A nanobody at the surface of a Chloroflexota response regulator

The target, a response regulator transcription factor: MTRVLIVDDDKGATALIETVIVSAGYEPVVVNESAKAMDVAKRINPDLILLDLMMPQPTGFQLCRMFRATPGFKFVPIIIITALDDTDSKLVAFGAGANDYLTKPFHVSDLMEKMKEFLD

The starting nanobody: DVQLVESGGGLVQPGGSLRLSCAASGFTSSIRAMSWFRQAPGKEREFIGAIRVDSGKTYYADSEKGRFTISRDNSKNTLYLQMNSLRPEDTAVYYCAALPVRSGWGWFRFKYWGQGTLVTVSS

The site centers on a target helix bearing Thr87, Asp88, Lys90, Leu91, Val92 and Phe94. The nanobody meets it with framework residues and all three binding loops (CDRs), while CDR3 also reaches target Pro105, Asp110 and Lys114. Numbering is sequential along each chain and follows no antibody scheme.

All structures and binding effects here come from computation, not experiment. Each candidate is made from the template, the best design so far.

1. In the A50V/W107R variant, predicted binding is far weaker than in the template. Binder Ala50 originally rests against target Leu91, while binder Trp107 lies against target Asp110 and Lys114, hydrogen-bonding to the former. The candidate cannot be placed reliably on the target, and neither edit can be blamed alone. Both are dropped.

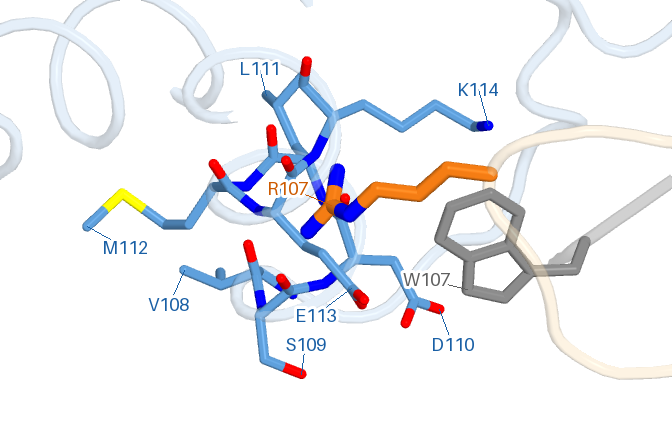
W107R, with the variant laid onto the earlier pose, shows the old side chain in gray, the new in orange and target residues, including Asp110 and Lys114, in blue. Dashes in these pictures mark polar contacts in a single prediction; only those that persist from model to model count as bonds in the text.

2. For binding to the target, W105G is predicted to be beneficial. The CDR3 tryptophan leans on target Pro105 and His107, whereas glycine only grazes Pro105. Binder Ser103, however, gains a hydrogen bond to target Lys90, suggesting that shedding the bulky ring lets the loop settle more favorably. This candidate becomes the template.

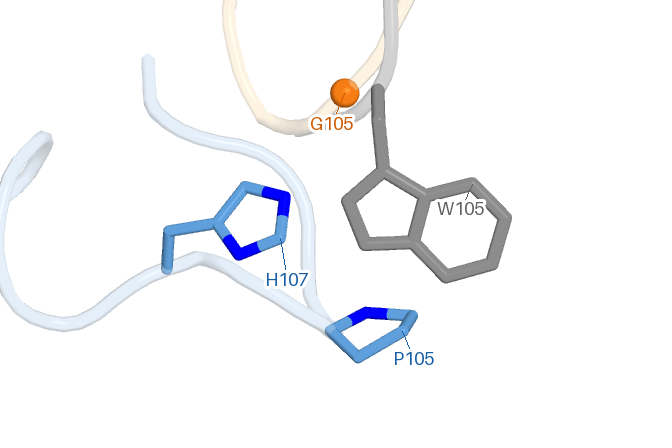
W105G is shown with target Pro105 and His107.

3. R32D/R109L on the binder raises predicted binding. Binder residue 32 keeps its hydrogen bond to target Thr87. In CDR3, Arg109 forms salt bridges with target Asp100 and Glu117 but sits near the like-charged Lys114; leucine instead nestles against target Lys90, Phe94 and Tyr101. Binder Phe37 and Arg52 gain contact with target Phe94 and Leu91, respectively, while binder Phe108 leaves Lys90. Added nonpolar packing plausibly helps, though the edits' contributions are not separated. Both carry forward.

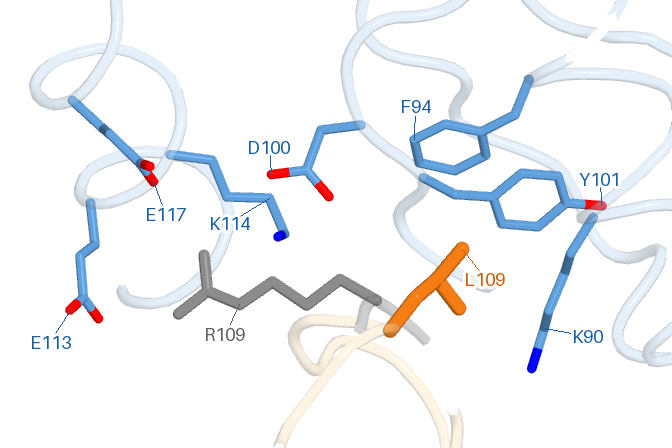
R109L is shown with target residues including Lys90, Phe94, Asp100 and Tyr101.

4. In the D32Q variant, the modelled association is weaker than in the template. Both CDR1 side chains touch and hydrogen-bond to target Thr87, but binder Arg52 loses its contact with target Leu91. Aspartate may help position that arginine, although the contacts at 32 do not themselves explain the difference. Asp32 stays.

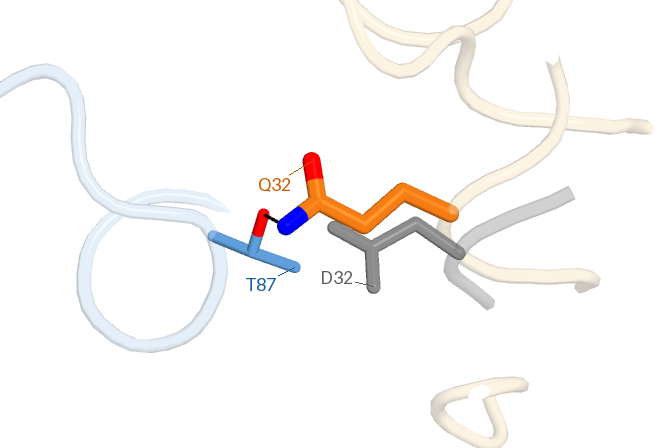
D32Q is shown with target Thr87.

5. For predicted binding, W107G is highly beneficial. Tryptophan's contact with target Asp110 gives way to a backbone hydrogen bond with target Lys114. The backbones of binder Gly106 and Leu109 also bond to target Asp110 and Asp100, respectively, and binder Phe108 reaches target Phe94. Removing the indole appears to let the CDR3 main chain approach these polar groups. The edit enters the template.

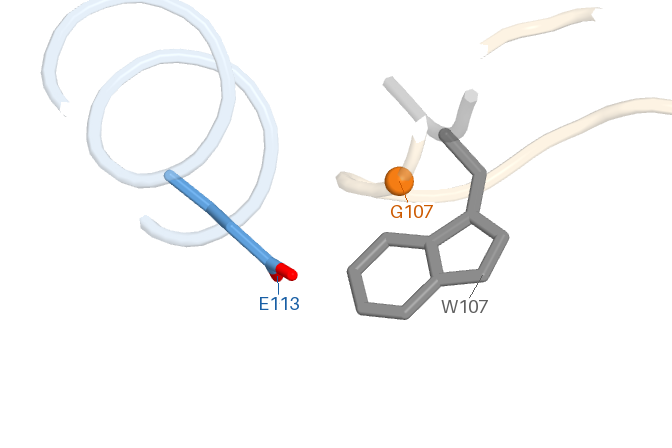
W107G is shown near target Glu113, with the old binder laid onto the new pose.

6. R52E/Y59A on the binder sends computed binding sharply down. In the template, these CDR2 residues hold target Asp88 through a salt bridge and a hydrogen bond, and together cover target Thr87, Leu91 and Val92. No dependable pose emerges for the candidate. Glutamate probably repels Asp88 while alanine gives up packing, but their shares are unknown. Neither is kept.

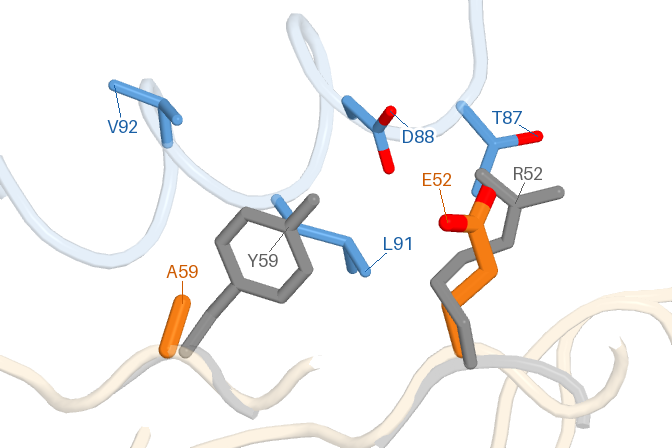
R52E/Y59A is shown with target Thr87, Asp88, Leu91 and Val92, the variant laid onto the earlier pose.

7. In the L99S variant, binding is expected to be far weaker than in the template. Leu99, in CDR3, only brushes target Thr87, and serine makes no lasting contact. Yet the nanobody shifts: its Gly106 and Gly107 lose their hydrogen bonds, and its Glu44 meets target Pro77 and Phe118. Leucine may support the loop's shape from within, and it is retained.

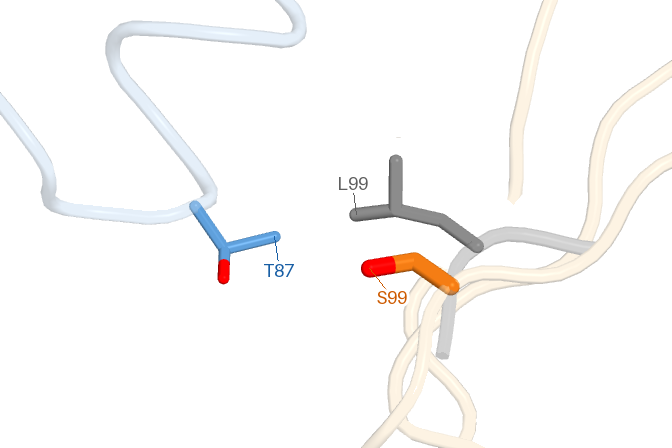
L99S is shown with target Thr87.

8. For binding to the target, F108Y is computed to be neutral. Either ring lies against target Phe94 and Asp100. Tyrosine adds a hydrogen bond to the backbone of target Asn99, and binder Gly104 and Gly105 gain others to target Thr103 and Lys114. These bonds may merely repay the cost of displacing water. The template stands.

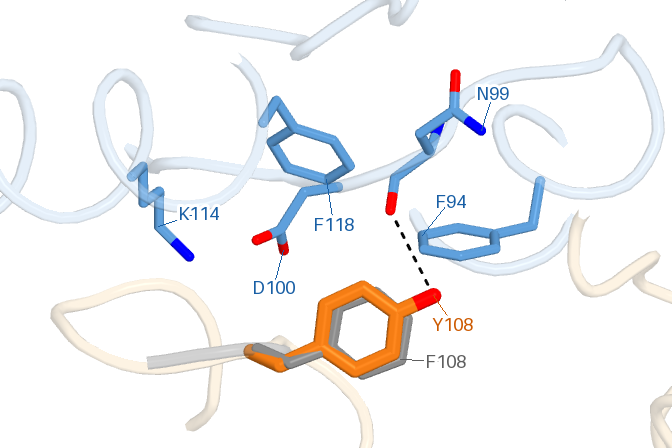
F108Y is shown with target residues including Phe94, Asn99 and Asp100.

9. Y59R on the binder leaves predicted binding about level. Arginine gives up tyrosine's hydrogen bond to target Asp88 but still covers target Leu91 and Val92, presumably with its hydrocarbon stem. The lost bond is either dispensable or offset by gains elsewhere, such as binder Gly104 bonding to target Thr103. Tyr59 stays.

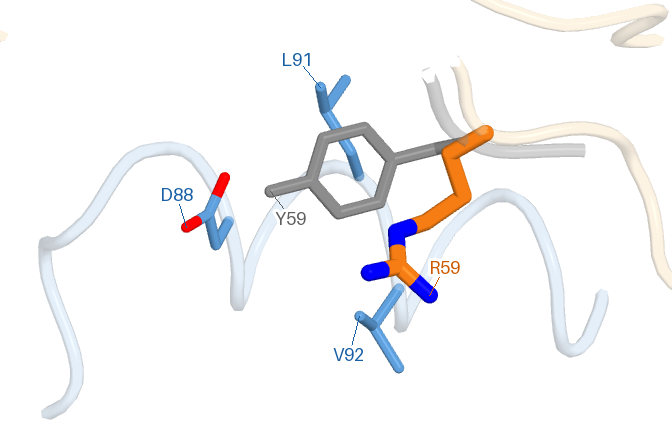
Y59R is shown with target Asp88, Leu91 and Val92.

10. In the G105Y/F110V variant, modelled binding is much weaker than in the template. Binder Tyr105 lies against target Pro105, Phe106 and His107, whereas glycine hardly meets the target. Binder Phe110 covers target Leu91 and Phe94, but valine only skims Phe94. The pose moves and CDR3 backbone hydrogen bonds break. This pairing alone cannot apportion the loss, and both edits are discarded.

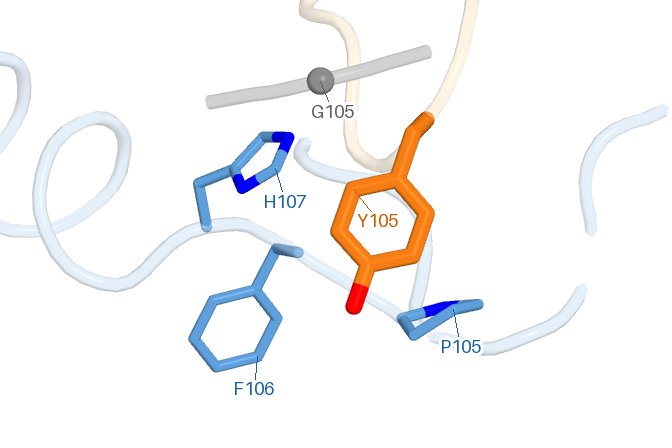
G105Y is shown with target Pro105, Phe106 and His107, the old binder laid onto the new pose.

11. For predicted binding, G107H is neutral. Histidine preserves glycine's backbone hydrogen bond to target Lys114. Binder position 107 thus tolerates a side chain, suggesting that the earlier gain comes from removing tryptophan rather than from anything unique to glycine. The template keeps Gly107.

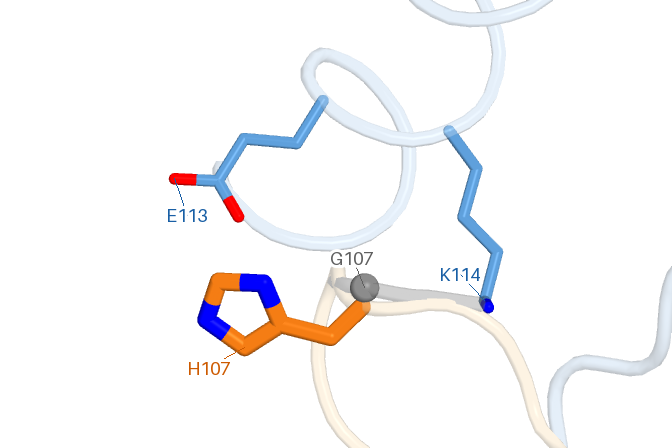
G107H is shown with target Glu113 and Lys114.

12. F110H on the binder lowers computed binding steeply. Histidine still meets target Phe94 but loses target Leu91, and the backbone hydrogen bonds of binder Gly106 and Leu109 disappear. A smaller, more polar ring seems a poor match for this hydrophobic patch. Phe110 remains.

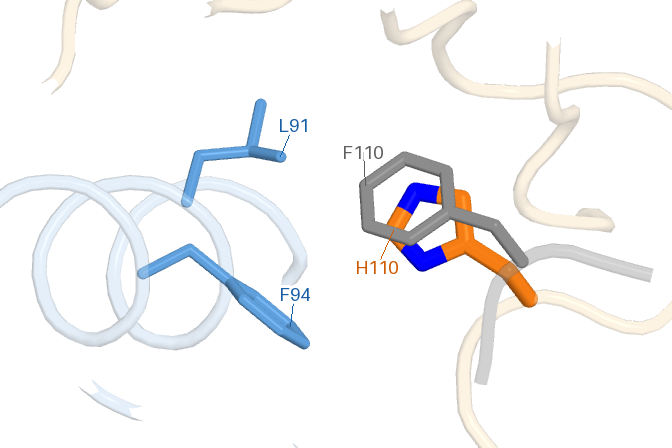
F110H is shown with target Leu91 and Phe94.

13. In the F108T variant, the predicted association is weaker than in the template. Phenylalanine spans target Phe94 and Asp100, while threonine finds no consistent partner, probably because it is too short. Neighboring binder Leu109 also loses its backbone hydrogen bond to Asp100. The edit is set aside.

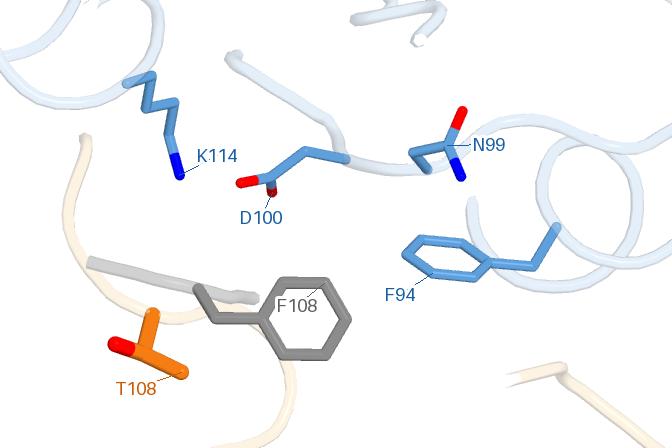
F108T is shown with target Phe94, Asn99, Asp100 and Lys114.

14. For binding to the target, F108R is modelled as neutral. Arginine trades the ring's contacts with target Phe94 and Asp100 for a salt bridge to target Glu117. A long, charged side chain can apparently compensate by reaching a different partner. The template is unchanged.

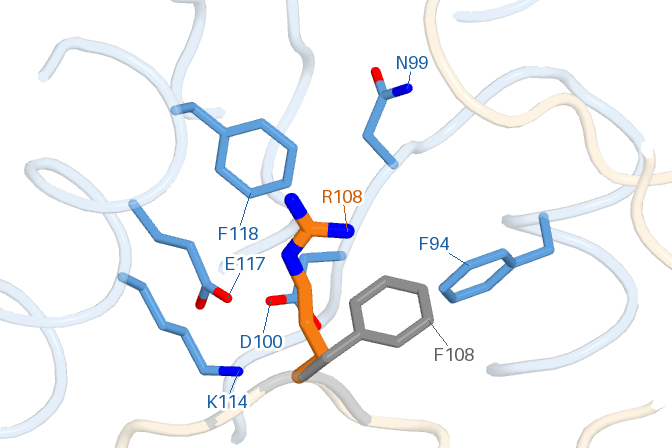
F108R is shown with target residues including Phe94, Asp100 and Glu117.

15. F110V on the binder puts predicted binding far below the template's. Valine holds neither target Leu91 nor Phe94, the nanobody shifts, and its Gly106 and Gly107 lose their hydrogen bonds. This edit alone thus suffices for a loss like that of candidate 10, implying that the phenyl ring anchors CDR3. It is not adopted.

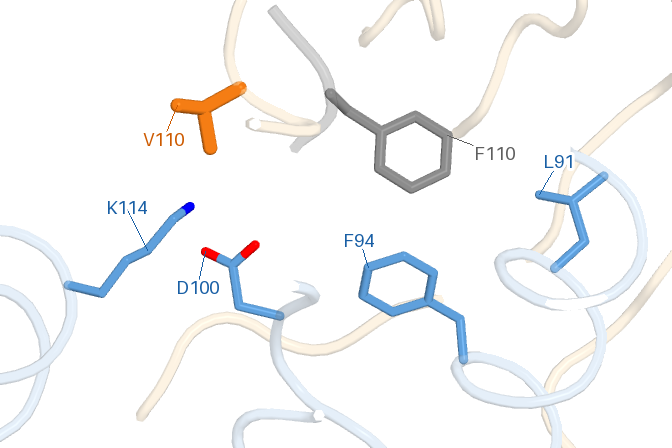
F110V is shown with target Leu91, Phe94, Asp100 and Lys114.

The best design overall is candidate 5, which carries R32D/W105G/W107G/R109L. Its interface is modelled with confidence, and its predicted binding is far stronger than the starting nanobody's.

Its sequence: DVQLVESGGGLVQPGGSLRLSCAASGFTSSIDAMSWFRQAPGKEREFIGAIRVDSGKTYYADSEKGRFTISRDNSKNTLYLQMNSLRPEDTAVYYCAALPVRSGGGGFLFKYWGQGTLVTVSS

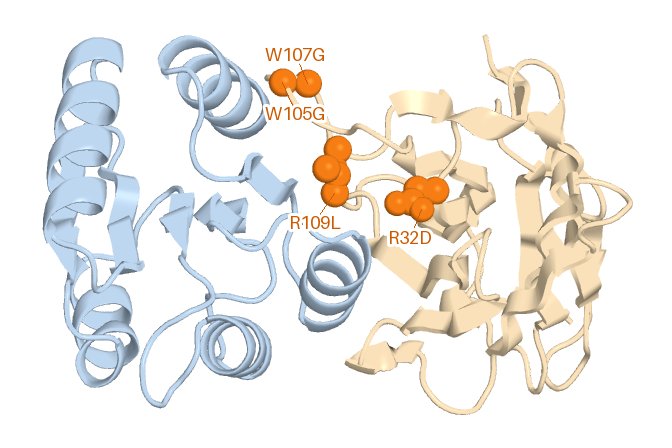
The final complex shows the target in pale blue and the binder in pale orange, with side chains that differ from the start as orange spheres.

The predictions favor a hydrophobic cover over target Leu91 and Phe94, built from binder Phe110 and Leu109 with Phe37, Phe47 and Ala50. Polar partners surround it: binder Asp32 for target Thr87, binder Arg52 for target Asp88, and binder Asp62 for target Arg65. Binder position 59 accepts tyrosine or arginine, and 108 needs reach, whether from phenylalanine, tyrosine or arginine.

CDR3 fares best with Leu99 in place, glycine at 105 and glycine or histidine at 107, its backbone bonding to target Asp100, Asp110 and Lys114. The changes to avoid in the binder are tryptophan at 105 or 107, glutamine at 32, serine at 99, threonine at 108, losing Arg52 and Tyr59 together, and a smaller or more polar replacement for Phe110.